# Mutating a nanobody against a bacterial DUF1330 domain-containing protein

Target, a bacterial DUF1330 domain-containing protein: MPKGYLVGHFTLTDKARFMGEYGTKVVAILEECGGKVLVRGGPVAYREGETADIEVVVEFPDSEAAQQCLQSEAYRAIKAGRTDNSSGRLVIVDGV

Starting nanobody (VHH): EVQLVESGGGLVQAGGSLRLSCVASGITIEDAYLAWYRQPPGNERDWVATIDIGLIEPADSVKGRFTVSRDNAKNTLYLQMNSLEPEDTATYYCWDSKKDIWGQGTLVTVSS

Computed backbone of the complex, before any changes:
Amino acid sequence: MPKGYLVGHFTLTDKARFMGEYGTKVVAILEECGGKVLVRGGPVAYREGETADIEVVVEFPDSEAAQQCLQSEAYRAIKAGRTDNSSGRLVIVDGV
Amino acid sequence: EVQLVESGGGLVQAGGSLRLSCVASGITIEDAYLAWYRQPPGNERDWVATIDIGLIEPADSVKGRFTVSRDNAKNTLYLQMNSLEPEDTATYYCWDSKKDIWGQGTLVTVSS
């Protein structure tokens, strides 16, 4: 089975609230779901096209595990911290 | 049991500096997801900075003035606060998001 990847590109509209309500809390939740954080806001080595403040990549055992994580009560409890305080994209895709 | 104990708070004049410490027991700080928060008098607890994977800068109100660091050998998280302003007056807390454990807090008062 291919791994599942949670890929995020966010521009922060309220950094303090994003971090306080979501950013500081989400990693523990993702790891409890079997996620492994590979990229979280590190330095951007190359940029072309539309920009974002934060780039995120999280690896899961498969894409179903990632989807179940986003549907969990723990994740849904903090989701508004991201959606109210940022714009951007969050997708789940299969790896190779 | 997991415990977080903050220290280093006190009264300081505007423009001054303080270094806060958060000593952890029951966890290894290198493996923890710790953050600094502060609660100004009569207000909600606000995120200040985190020590984490990646390069996430502190809150904009303290960026360039506050720095987070850790000493794994002492199992301690630090908050270096420079160029303090009266608006920085608050009780400062460290928080372990994985265990959902808060320290007791340390009061910082910045006088003008």

The site spans a helical stretch of the target, from Lys15 to Glu31, and the neighbouring strands and loop around Arg40. Every structure here is a prediction, and all binding outcomes are deduced from those structures, without any measurement. Numbering is sequential along each chain and follows no antibody scheme.

At the start, binder Tyr33 in CDR1 rests on target Val27, Ala28 and Glu31, while framework Tyr37 and Trp47 lie along the helical surface. CDR2 reaches target Lys15, Met19, Arg40 and Pro43, and CDR3 meets Thr24, Lys25 and Glu31. Each round mutates the reference, the best design so far, and is compared with it.

## Round 1: Tyr33→Asn and Leu55→Phe

Together these mutations are predicted to impair binding. In the reference, binder Tyr33 covers target Val27 and Ala28 and hydrogen-bonds to Glu31, while Leu55 in CDR2 touches target Pro43. The variant cannot be placed reliably. Asparagine may be too short to replace the ring, but the two effects cannot be separated.

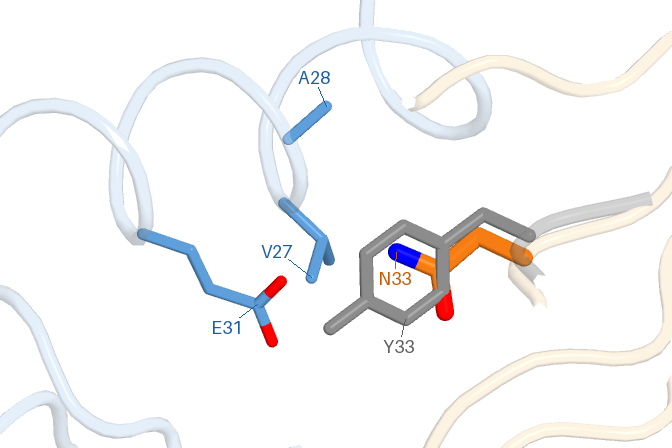
Tyr33→Asn beside target Val27, Ala28 and Glu31, with the old side chain gray, the new one orange and target residues blue. These views use one predicted model apiece and draw its polar contacts as dashes; the text goes by what most predictions agree on, which may be fewer bonds.

## Round 2: Trp95→Tyr and Lys98→Leu

This CDR3 pair leaves predicted binding about the same, so the reference stays. Tyr95 only grazes target Thr24 and Lys25, which tryptophan covered. Leu98 trades a salt bridge to target Glu31 for nonpolar contact with Ala28. New packing by binder Thr50 and Ile56 may offset the losses.

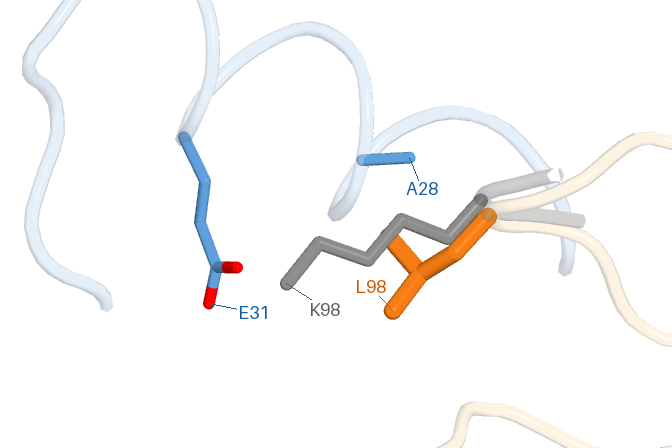
Lys98→Leu with target Ala28 and Glu31.

## Round 3: Leu55→Ile

Predicted binding is essentially unchanged, and leucine is kept. Leucine lies against target Pro43, whereas isoleucine just brushes Gly41 and Pro43. That loop contact appears to contribute little.

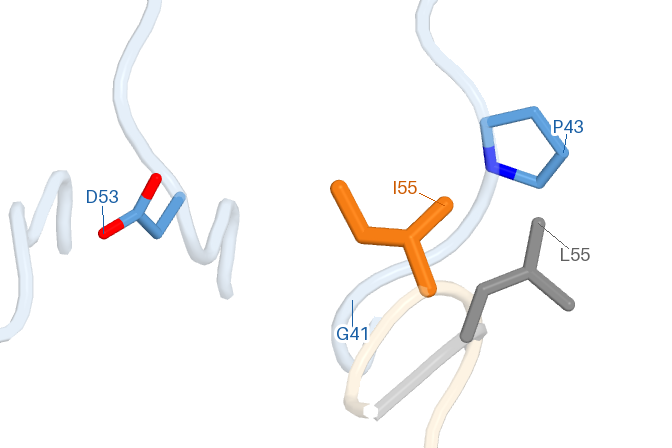
Leu55→Ile near target Gly41, Pro43 and Asp53, with the old binder laid onto the new pose.

## Round 4: Ser97→Leu

This single mutation is predicted to impair binding severely. The hydrogen bond from binder Ser97 to the backbone of target Thr24 is impossible for a leucine side chain, and no dependable pose emerges. A close approach to the helix probably calls for a small residue with a hydroxyl.

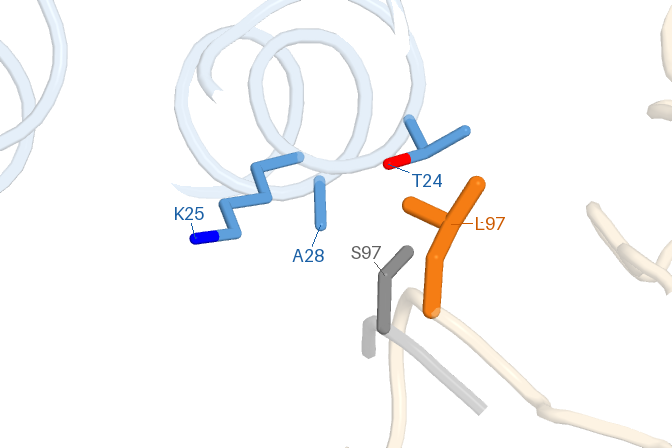
Ser97→Leu with target Thr24, Lys25 and Ala28.

## Round 5: Tyr33→Lys and Pro58→Arg

The pair is predicted to impair binding greatly and leaves the pose uncertain. Lysine could in principle pair with target Glu31, but offers no ring to lay over Val27 and Ala28. Arg58 brings positive charge to where the CDR2 backbone bonds to target Lys15. Either could be responsible.

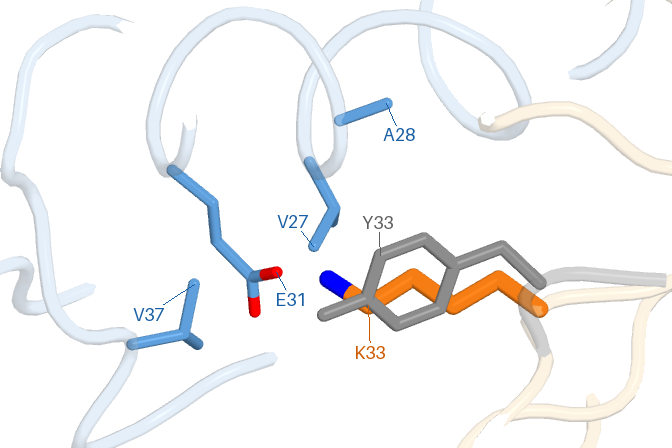
Tyr33→Lys near target Val27, Ala28, Glu31 and Val37, with the variant laid onto the earlier design's pose.

## Round 6: Leu55→Asp

Aspartate makes no appreciable difference to predicted binding and is not adopted. It gives up leucine's packing on target Pro43, merely skimming Gly42 and Pro43, while binder Thr50 and Ile56 gain contact with target Thr24 and Ile54. In this pose, position 55 tolerates even a charge.

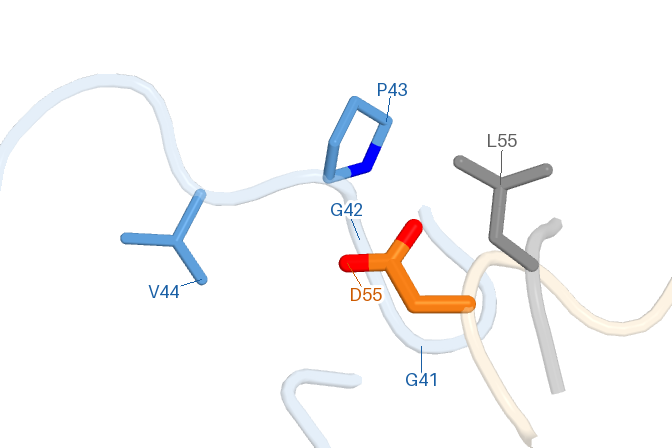
Leu55→Asp with target Gly41, Gly42, Pro43 and Val44.

## Round 7: Pro58→Val

Valine is predicted to improve binding greatly, and this variant becomes the reference. The backbone hydrogen bond from position 58 to target Lys15 persists, so the gain seems to arise elsewhere in CDR2. Binder Ile53 now packs against target Val27 and makes a backbone hydrogen bond to Arg40, and binder Leu55 replaces Ile56 on target Met19. Exchanging the rigid proline for a compact, uncharged residue may let the loop settle more closely.

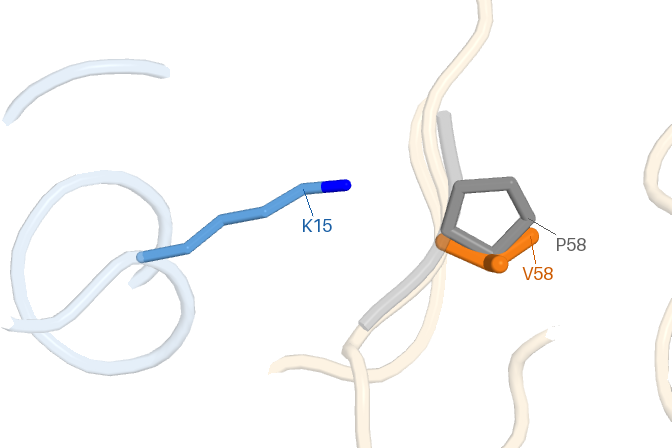
Pro58→Val with target Lys15.

## Round 8: Gly54→Gln and Glu57→Trp

These CDR2 mutations are predicted to improve binding, and both are carried forward. Where glycine hardly reached target Arg40, binder Gln54 lies against Arg40 and Gly42 and hydrogen-bonds to their backbones. Binder Trp57 gives up the salt bridge Glu57 makes with target Lys15 in the reference, and spreads over Leu12, Lys15, Met19 and Ile54, a largely nonpolar patch suited to a broad ring.

Binder Thr50 and Asp52 also gain packing, while Tyr37 leaves target Gly20 and Ile53 loses its bond to target Arg40. Neither mutation can be credited alone.

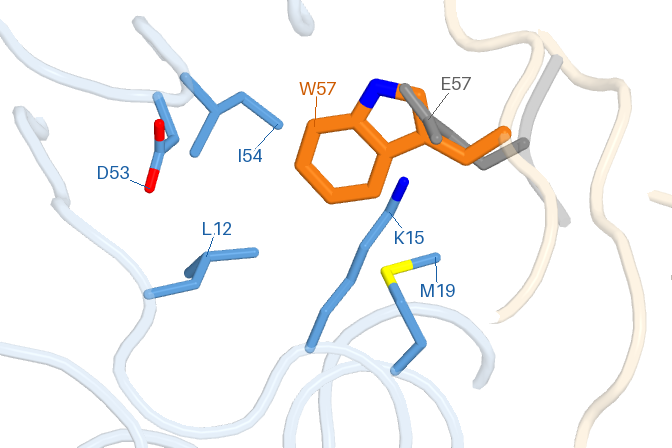
Glu57→Trp with target Leu12, Lys15, Met19, Asp53 and Ile54.

## Round 9: Leu55→Ala and Ser97→Gly

Shrinking both residues is predicted to impair binding sharply. By now binder Leu55 nestles against target Met19, Arg40 and Ile54, while alanine scarcely reaches Arg40 and Gly41. Gly97 loses serine's hydrogen bond to target Thr24. Both losses are plausible causes, and renewed framework contacts do not make up the difference.

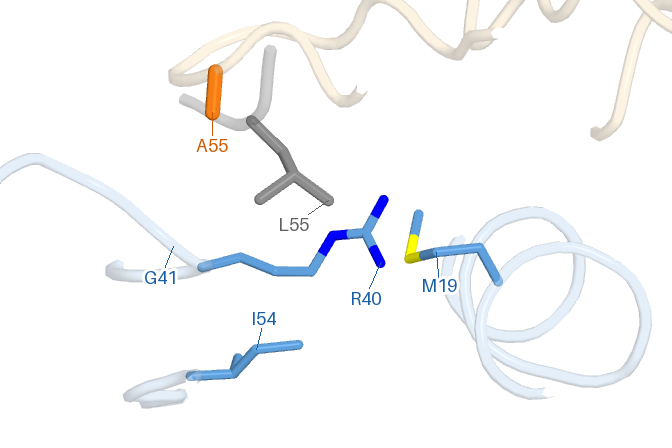
Leu55→Ala with target Met19, Arg40, Gly41 and Ile54.

## Round 10: Trp57→Ile and Trp95→Ser

Replacing both tryptophans is predicted to impair binding heavily. Ile57 keeps target Lys15 and Met19 but misses Leu12 and Ile54. Ser95 holds no lasting contact where tryptophan covered target Thr24 and Lys25, and binder Tyr33 comes away from target Glu31. The smaller side chains probably bury too little surface.

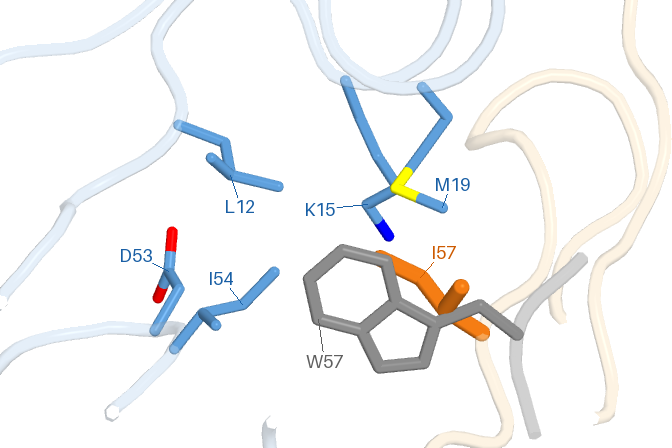
Trp57→Ile with target Leu12, Lys15, Met19, Asp53 and Ile54.

## Round 11: Ile53→Arg and Trp57→Met

This combination is predicted to impair binding substantially. Met57 reaches the same target residues as tryptophan, but Arg53 only grazes target Val37, where isoleucine packed against both Val27 and Val37. A charged residue on this nonpolar surface is the likelier culprit, although methionine may also fill its patch less well.

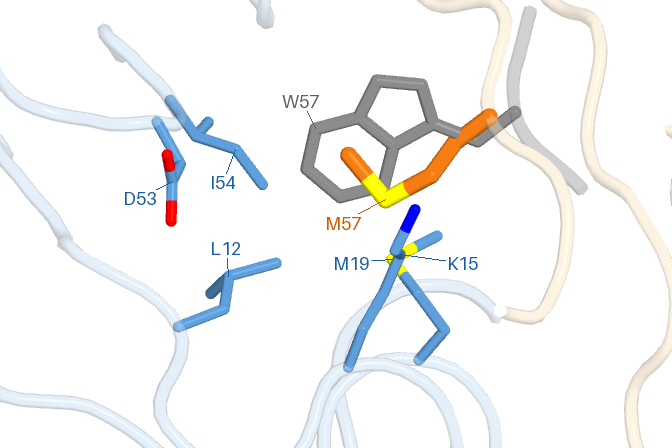
Trp57→Met with target Leu12, Lys15, Met19, Asp53 and Ile54.

## Round 12: Ala35→Ser and Ile56→Lys

The two mutations are predicted to improve binding and enter the reference together. Ser35 in CDR1, like alanine, lies at the margin of target Thr24, and neither isoleucine nor lysine at CDR2 position 56 contacts the target consistently. The contacts do not explain the gain.

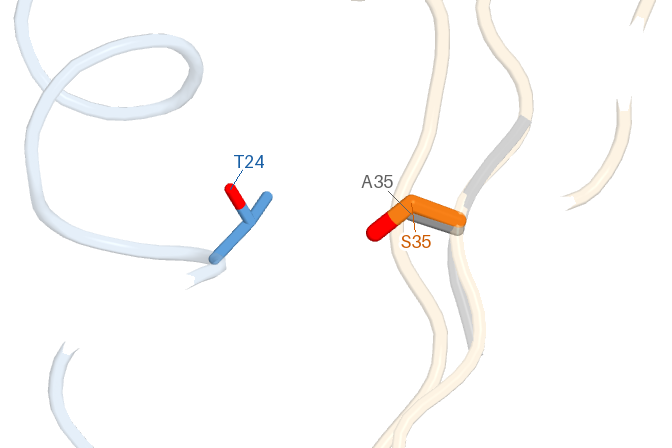
Ala35→Ser with target Thr24.

## Round 13: Tyr33→Lys and Ser35→Leu

Changing these CDR1 residues is predicted to impair binding severely, and no reliable complex is modelled. Lysine removes the ring and hydroxyl that engage target Val27 and Glu31. Leucine adds bulk near target Thr24 and could crowd the helix, though neither effect is isolated.

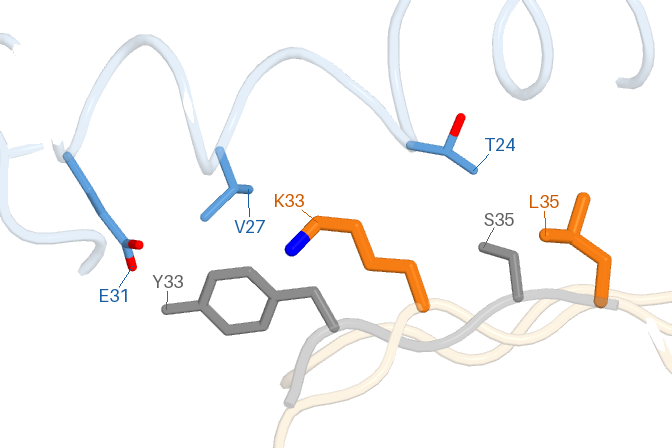
Tyr33→Lys and Ser35→Leu with target Thr24, Val27 and Glu31.

## Round 14: Tyr33→Val and Leu55→Met

This pair is predicted to impair binding. Val33 retains target Val27 but loses tyrosine's packing and hydrogen bond with Glu31. Met55 keeps target Met19 and Arg40 but not Ile54. A salt bridge from binder Lys98 to target Glu31 appears, yet seems insufficient to offset the reduced coverage.

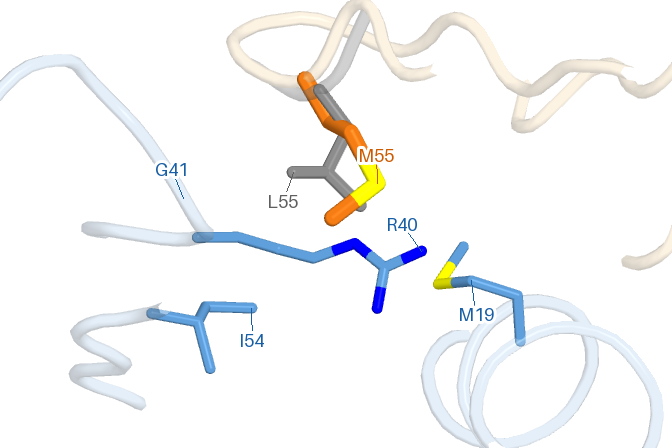
Leu55→Met with target Met19, Arg40, Gly41 and Ile54.

## Round 15: Tyr33→Pro and Ser97→Met

These substitutions are predicted to impair binding greatly, with no trustworthy pose. Proline cannot reproduce tyrosine's hydrogen bond to target Glu31, nor methionine that of serine to the Thr24 backbone. Methionine's bulk may also be a problem, as suggested for leucine at 97.

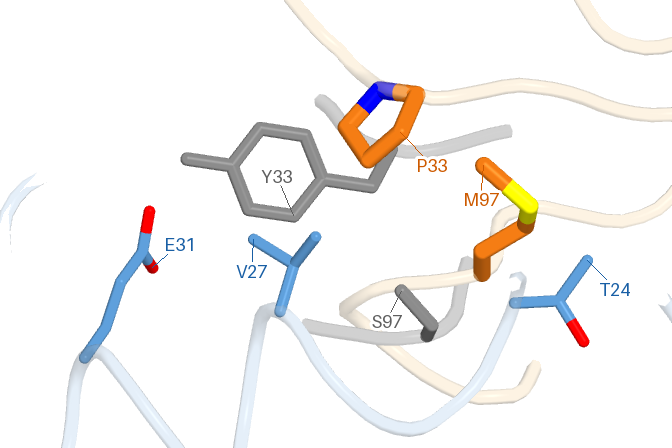
Ser97→Met and Tyr33→Pro with target Thr24, Val27 and Glu31.

## Round 16: Asp52→Glu and Ile53→Thr

Though chemically modest, these CDR2 mutations are predicted to impair binding sharply. Glu52 preserves the packing and salt bridge with target Arg40, but the more polar Thr53 loses isoleucine's hold on target Val37. Binder Gln54 also disengages from Arg40. Either the longer acid or the lost nonpolar contact could unsettle the loop.

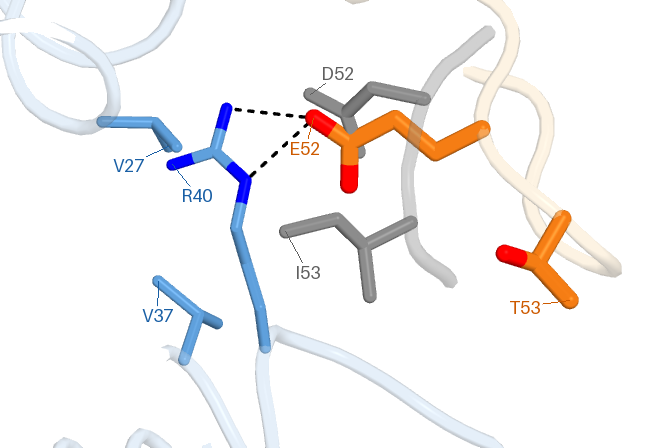
Asp52→Glu and Ile53→Thr with target Val27, Val37 and Arg40.

## Round 17: Tyr33→Leu and Leu55→Asp

Together these are predicted to impair binding severely, and the pose is unresolved. Leucine cannot take over tyrosine's hydrogen bond to target Glu31. Aspartate at 55 was neutral in round 6, but it now replaces a leucine seated against target Met19, Arg40 and Ile54, so that tolerance may no longer hold.

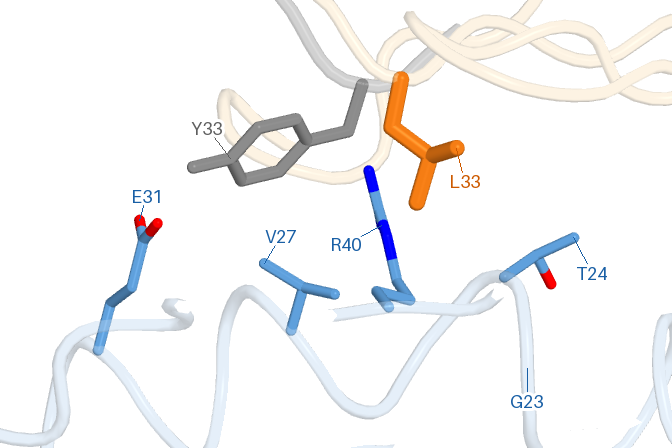
Tyr33→Leu with target Gly23, Thr24, Val27, Glu31 and Arg40.

## Round 18: Leu55→Phe and Lys98→Arg

The pair is predicted to impair binding heavily. Arg98 forms a salt bridge with target Glu31, which lysine only approached. Phe55, however, lies on target Arg40 and Gly41, abandoning Met19 and Ile54, and binder Gln54 loses its hydrogen bonds to the target backbone. The larger ring may displace CDR2, although it is not tested alone.

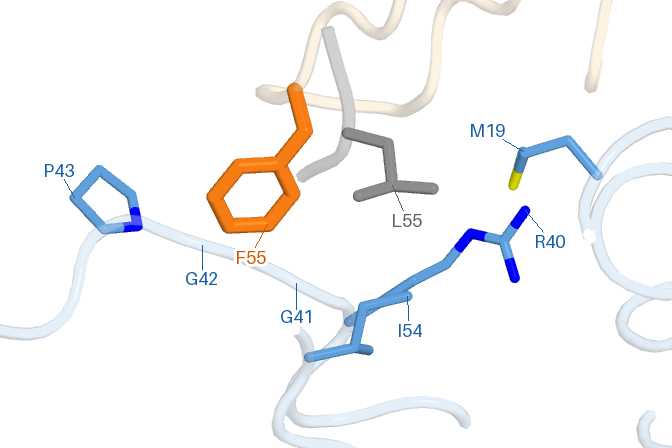
Leu55→Phe with target Met19, Arg40, Gly41, Gly42, Pro43 and Ile54.

## The best design

The reference from round 12 is best overall, carrying Ala35→Ser, Gly54→Gln, Ile56→Lys, Glu57→Trp and Pro58→Val. It is predicted to bind far better than the start, with a confidently modelled interface.

Final nanobody: EVQLVESGGGLVQAGGSLRLSCVASGITIEDAYLSWYRQPPGNERDWVATIDIQLKWVADSVKGRFTVSRDNAKNTLYLQMNSLEPEDTATYYCWDSKKDIWGQGTLVTVSS

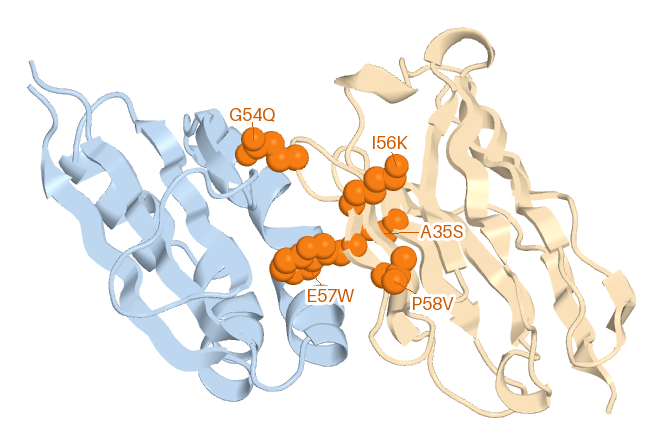
The whole final complex, with the target pale blue, the binder pale orange and side chains that differ from the start as orange spheres.

## What the predictions favor

The predictions favor a CDR2 that covers the target's nonpolar patches: Trp57 over target Leu12, Lys15, Met19 and Ile54, Leu55 against target Met19, Arg40 and Ile54, and Ile53 on target Val37. Binder Asp52 pairs with the charge of target Arg40, and Gln54 bonds to the backbone of Arg40 and Gly42. Valine at binder position 58 is the only gain traced to a single mutation. Ser35 and Lys56 are favored as a pair, for unclear reasons.

Along the helical surface, the models favor binder Tyr33 on target Val27 and Glu31, an aromatic residue at 95 beside target Thr24 and Lys25, and the small hydroxyl of Ser97 at the Thr24 backbone. Framework Tyr37 and Trp47 complete this face.

Bulk at binder position 97 is disfavored. So, on the less certain evidence of paired mutations, are replacing Tyr33, putting a polar or charged residue at 53, shrinking Trp57, and changing Leu55 once it is seated against target Met19 and Ile54. Added salt bridges to target Lys15 or Glu31 do not restore predicted binding when packing is lost.